Side-chain swaps in a minibinder against a fish caspase

The starting design is a helical minibinder of 69 residues, modelled against caspase b-like isoform X2 from Osmeridae (the sequence may cover just one domain). Every structure and every verdict on binding here comes from calculation, not from experiment.

Target: MATFKLLKILEGLELKELKEFQWHLCQGADSFEAIPRGRMERLDRQDTVDLMVRKWPENAKAVTLEILRKMDQNGLAERLVVQSRA

Starting design: PSRRAVLDRVYDILERADEAIDDGSPRAPILLAEAERIIRNSPALTDRDREYNFRLVRALKVKLARALQ

Co-folded model of the target and the binder:
Amino acid sequence: MATFKLLKILEGLELKELKEFQWHLCQGADSFEAIPRGRMERLDRQDTVDLMVRKWPENAKAVTLEILRKMDQNGLAERLVVQSRA
Amino acid sequence: PSRRAVLDRVYDILERADEAIDDGSPRAPILLAEAERIIRNSPALTDRDREYNFRLVRALKVKLARALQ
Repeated sequence: MATFKLLKILEGLELKELKEFQWHLCQGADSFEAIPRGRMERLDRQDTVDLMVRKWPENAKAVTLEILRKMDQNGLAERLVVQSRA
Repeated sequence: PSRRAVLDRVYDILERADEAIDDGSPRAPILLAEAERIIRNSPALTDRDREYNFRLVRALKVKLARALQ
């Protein structure tokens, strides 16, 4: 399940970084549709993972990876890539 | 240990349990029991943390039960 991999990754973000991650979810990108800001308010890490997995059952890892790279979180991005090969 | 460290360990154990279920390994129930012990006994976790993680454990127990049928 992608859930455990994403939970481990988001626990690696400090609160400020979590808010930046959520901001990117609200902005969207070429590869994924923006999440309305109202749905993102007051979500913790666990809620954020649940929302992503529910919205993108097959693509939540890819969305997360893209955002981490935009944030220059290259260590967490590499950890996610390594986890996904198993 | 910190809340972050405890959660990282729990998520690792749950992922290993999920893999063990997929593999048909007899380790799956052992790993789930270990995760439950950590979730229940770790003072660093909030009530929200425990509720969420027990829900994850319950989901994997259902998966295991279906795999054993």

The binder meets the target with helices 1 and 3. Binder L14 and L56 rest against target F4, binder Y11 against target L7 and K8, and binder L7 against target E11. Binder Y52 covers target L7, Q46 and D50 and hydrogen-bonds to D50.

Charged residues add polar links. On helix 1, binder R3 forms a salt bridge with target E11, binder D8 with target R79, binder D12 with target K8, and binder E15 with target K5 and K8. Binder D18 hydrogen-bonds to the backbone of target M1. On helix 3, binder R48 pairs with target D44 and D47, and binder D49 hydrogen-bonds to target Q46.

All swaps are in the binder. Each variant is built on the running best, initially the starting design, and compared with it.

1. With L56F, predicted binding is far weaker. The leucine on helix 3 lies against target F4, whereas the phenylalanine variant cannot be placed on the target with confidence. Aromatic rings often pack well together, but this spot may lack room for a larger, flatter side chain.

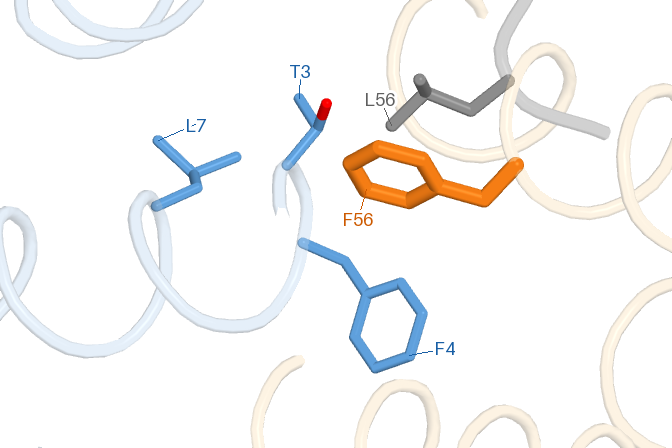
L56F beside target T3, F4 and L7, with the old side chain in gray, the new one in orange and target residues in blue. Dashes in these pictures mark polar contacts in a single prediction; only those that persist from model to model count as bonds in the text.

2. R4K+Y52D is strongly disfavored by the calculation. Binder R4 on helix 1 only grazes target E11 and G12, while Y52 on helix 3 spreads over target L7, Q46 and D50. No reliable arrangement emerges for the variant. Aspartate removes the ring and could repel target D50, the tyrosine's hydrogen-bond partner, but the effects of the two swaps cannot be separated.

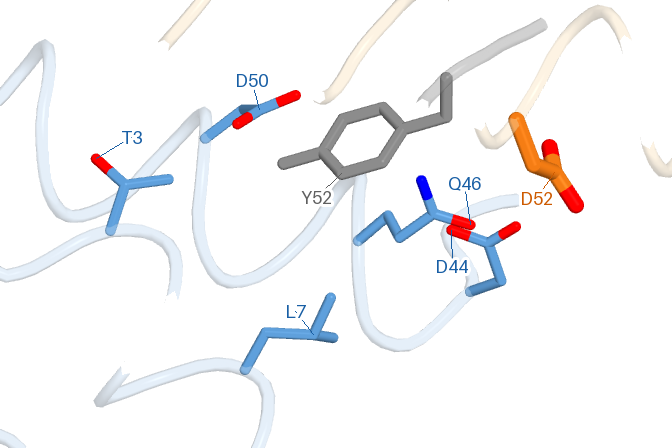
Y52D with target T3, L7, D44, Q46 and D50.

3. E15D makes the modelled interaction stronger. The shorter acid on helix 1 still lies against target F4 and K5 and keeps its salt bridge to K5, though it loses the one to target K8. Elsewhere, binder Y11 gains a hydrogen bond to target Q46, and binder E19 a salt bridge to target K5. Shortening the side chain may let the helix settle into a better fit. This variant becomes the running best.

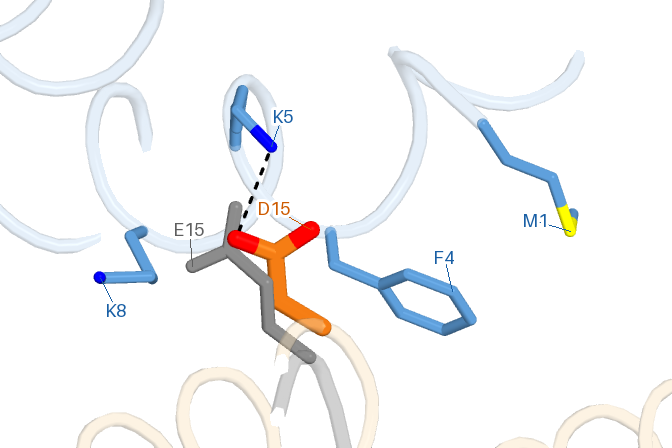
E15D with target M1, F4, K5 and K8.

4. I39L leaves predicted binding about the same. Neither side chain at this helix 2 position stays in contact with the target, and the two are alike in size and hydrophobicity. The swap is not kept.

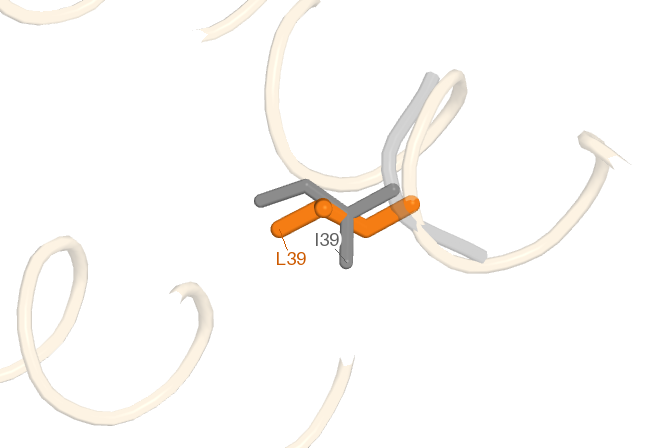
I39L, with no target residue near enough to draw.

5. L56F, now in the presence of D15, is again computed to be very unfavorable. Leucine still meets target F4 in the running best, and phenylalanine again leaves the binder's placement uncertain. The same result in two backgrounds suggests that the ring itself fits poorly here.

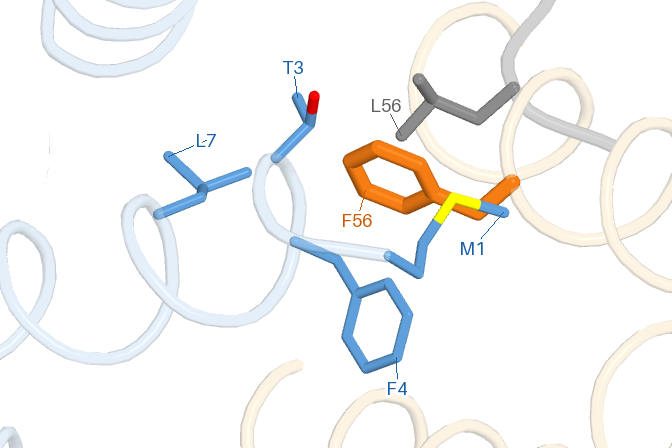
L56F with target M1, T3, F4 and L7.

6. With D15S, the modelled interaction gets much weaker. Aspartate sits against target F4 and K5 and pairs with the lysine's positive charge, while serine merely brushes those residues. Serine is polar, but it is smaller and neutral, so the lost salt bridge and looser packing probably both count.

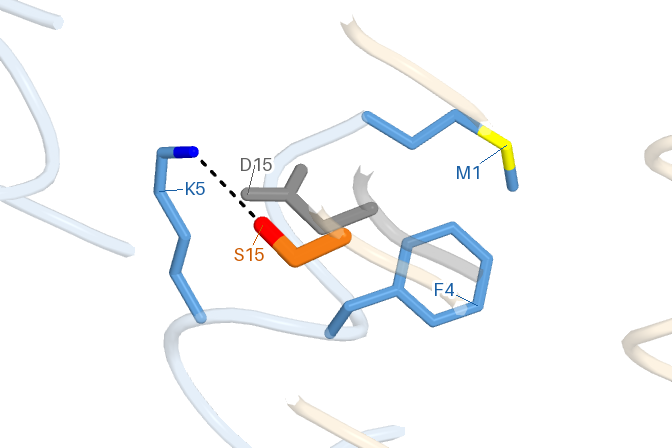
D15S with target M1, F4 and K5.

7. R58E is computed to be roughly neutral. Although position 58 belongs to helix 3, neither arginine nor glutamate holds a contact with the target, which is probably why even a charge reversal matters so little. The running best keeps R58.

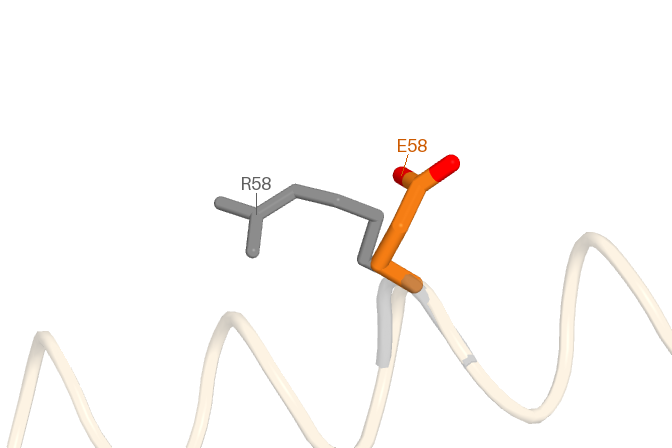
R58E, with no target residue within drawing range.

8. Predicted binding is far weaker with R3M+D15F, both on helix 1. In the running best, binder R3 only skims target E11 and Q46, whereas D15 fits against target F4 and forms its salt bridge with target K5. The variant yields no trustworthy model of the complex. Losing the acid is a plausible cause, given D15S, but the ring's bulk or the methionine could also contribute.

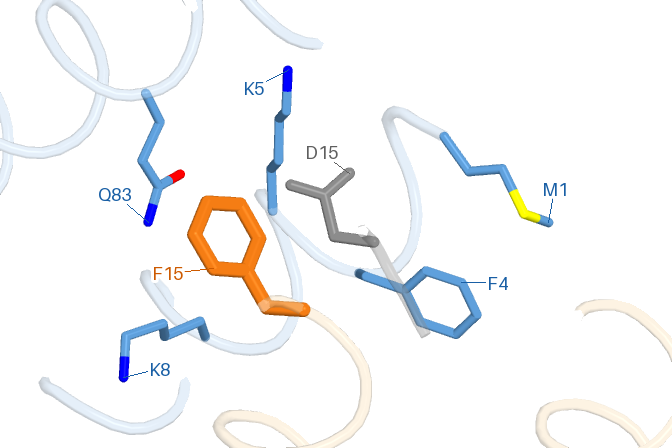
D15F with target M1, F4, K5, K8 and Q83.

9. V10I+E51R is favored by the calculation. Position 10 on helix 1 and position 51 on helix 3 have no lasting contact with the target before or after, so direct contacts do not explain the gain. Binder R48 does acquire a hydrogen bond to target Q46, which hints at an indirect adjustment. Neither swap can be credited alone, and both join D15 in the running best.

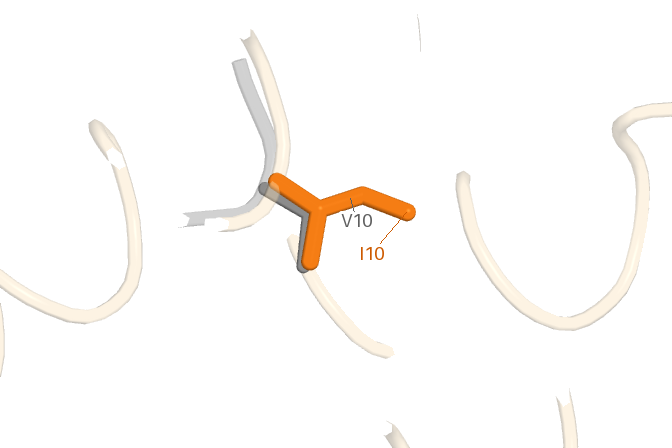
V10I, with no target residue close enough to show.

10. With R9L, the modelled interaction is essentially unchanged. This helix 1 position does not steadily engage the target as either arginine or leucine, so the added hydrophobic surface apparently finds no partner there. The swap is not carried forward.

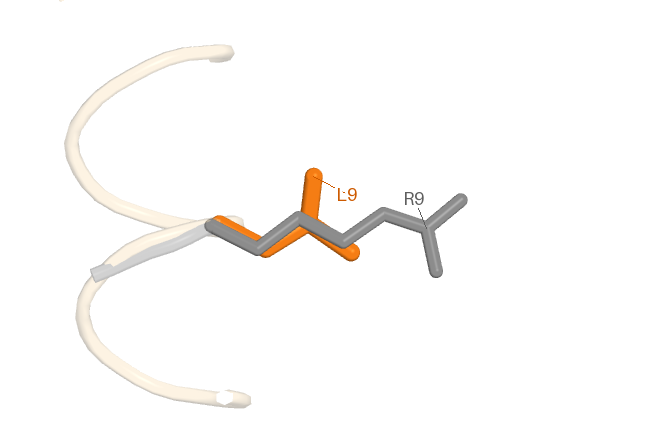
R9L, with no target residue near enough to appear.

11. Y52T makes predicted binding much weaker. Tyrosine spans target L7, Q46 and D50 and hydrogen-bonds to D50. Threonine reaches only Q46, touching it and hydrogen-bonding to it. Other links present in the running best also disappear: the salt bridge from binder D15 to target K8, and the hydrogen bonds from binder D18 to the target M1 backbone and from binder R48 to target Q46. The large ring may therefore help seat both helices.

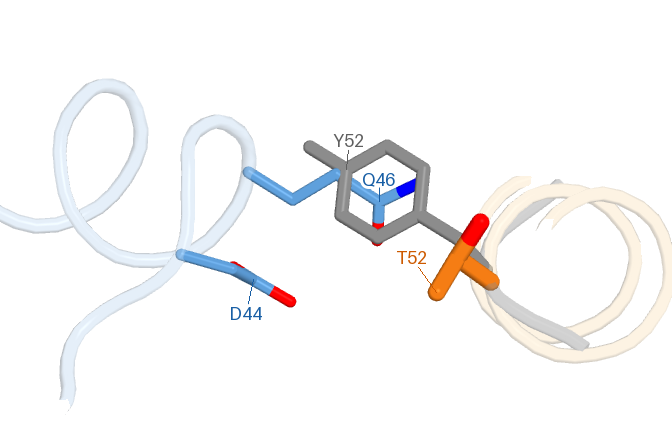
Y52T with target D44 and Q46, the old binder overlaid on the new pose.

12. D15S, repeated in the design carrying I10 and R51, is heavily disfavored by the calculation. Here aspartate forms salt bridges with target K5 and K8, besides resting against target F4 and K5. Serine retains only a glancing touch on F4 and K5. This supports the inference that the lysines call for a negative charge at this position.

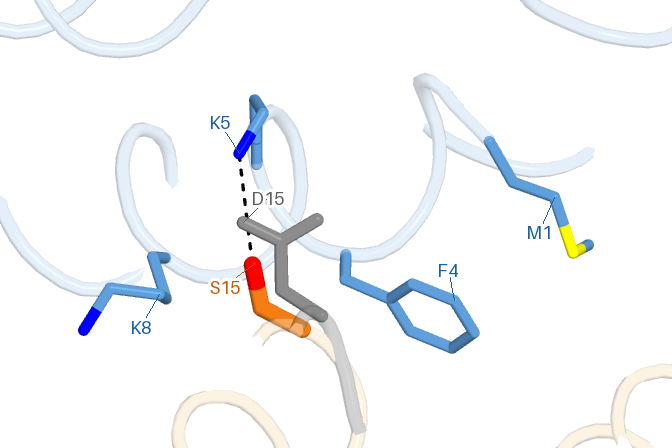
D15S with target M1, F4, K5 and K8.

13. With D8L, predicted binding is far stronger. This helix 1 aspartate, paired with target R79 in the starting design, makes only marginal contact with target K8 in the running best. Leucine nestles against target K8 and E11. Lysine and glutamate carry their charges on hydrocarbon stems, which probably offer leucine a nonpolar surface, and removing an acid near target E11 may help too. L8 enters the running best.

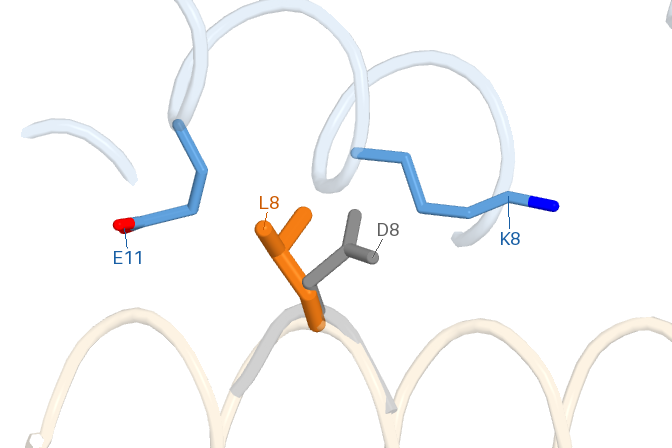
D8L with target K8 and E11.

14. R4Q has little effect on predicted binding. Both side chains hydrogen-bond to the backbone of target E11. Glutamine gives up arginine's salt bridge to target E14 and leans on E11, while binder Y11 loses its own packing against that residue. The gains and losses may roughly cancel, and R4 stays.

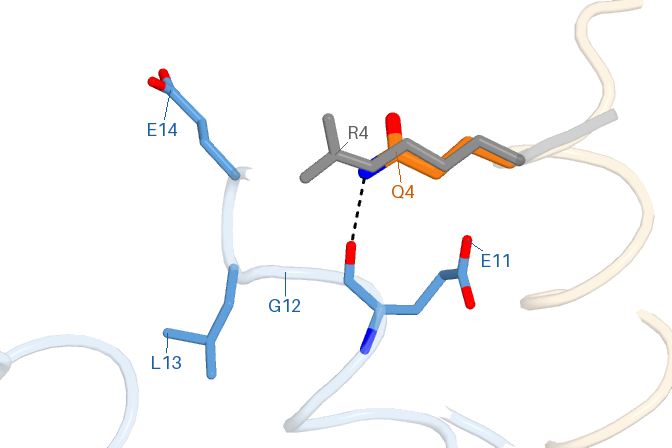
R4Q with target E11, G12, L13 and E14.

15. The modelled interaction gets far weaker with L8A+E19D, both on helix 1. Alanine loses leucine's hold on target K8 and E11, while either acid at position 19 just grazes target K5 and A86. Binder L7 picks up contact with target E11, but binder R4 comes close to the like charge of target R45. Lost leucine packing is a likely cause, in line with D8L, although this variant does not isolate it.

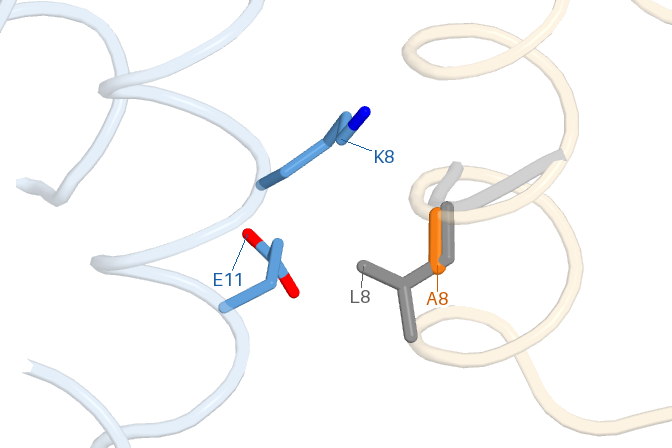
L8A with target K8 and E11.

16. Y11F is computed to be highly unfavorable. The ring on helix 1 still lies against target L7 and K8, but without the hydroxyl it loses the hydrogen bond to target Q46 and the contact with target E11. Binder D49 also loses its hydrogen bond to target Q46. The hydroxyl seems to help organize the polar contacts around that glutamine, and the running best keeps its tyrosine.

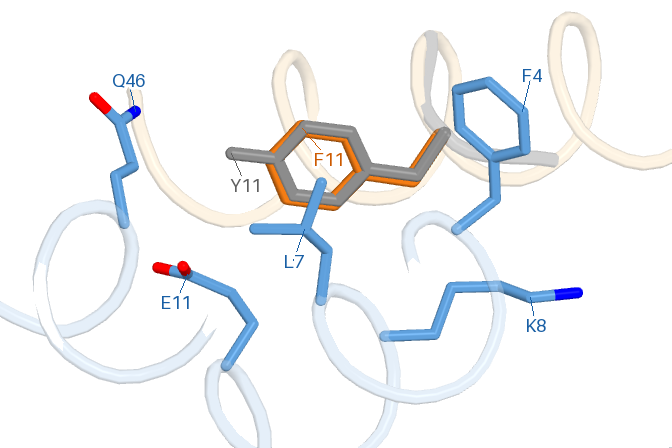
Y11F with target F4, L7, K8, E11 and Q46.

The overall best is variant 13, which carries D8L+V10I+E15D+E51R. Its predicted binding is far stronger than that of the starting design, and its interface is modelled with confidence.

Final design: PSRRAVLLRIYDILDRADEAIDDGSPRAPILLAEAERIIRNSPALTDRDRRYNFRLVRALKVKLARALQ

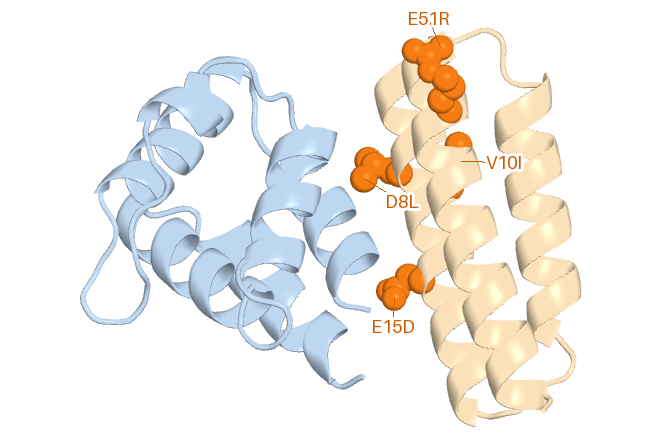
The whole final complex, with the target in pale blue, the binder in pale orange and the side chains that differ from the start as orange spheres.

Against this target, the predictions favor close packing around target F4 and L7, supported by well-placed charges and hydrogen bonds. On binder helix 1, they favor leucine at 8 against target K8 and E11, tyrosine at 11 with its hydroxyl reaching target Q46, and a short acid at 15 facing target K5 and K8. On helix 3, they favor tyrosine at 52 across target L7, Q46 and D50, and leucine at 56 against target F4.

Other binder residues support the final model but are never swapped, so their preferences are untested. Binder L14 and L60 add nonpolar contact with target F4, and binder D12 and D18 meet target K8 and the M1 backbone, respectively. Binder R48, D49 and R55 serve the patch formed by target D44, Q46, D47 and D50.

The calculation disfavors serine at binder position 15, threonine at 52, and phenylalanine at 11 or 56. Alanine at 8, phenylalanine at 15 and aspartate at 52 are also suspect, though each appears only alongside another swap. The swaps tried alone at 4, 9, 39 and 58 make little predicted difference.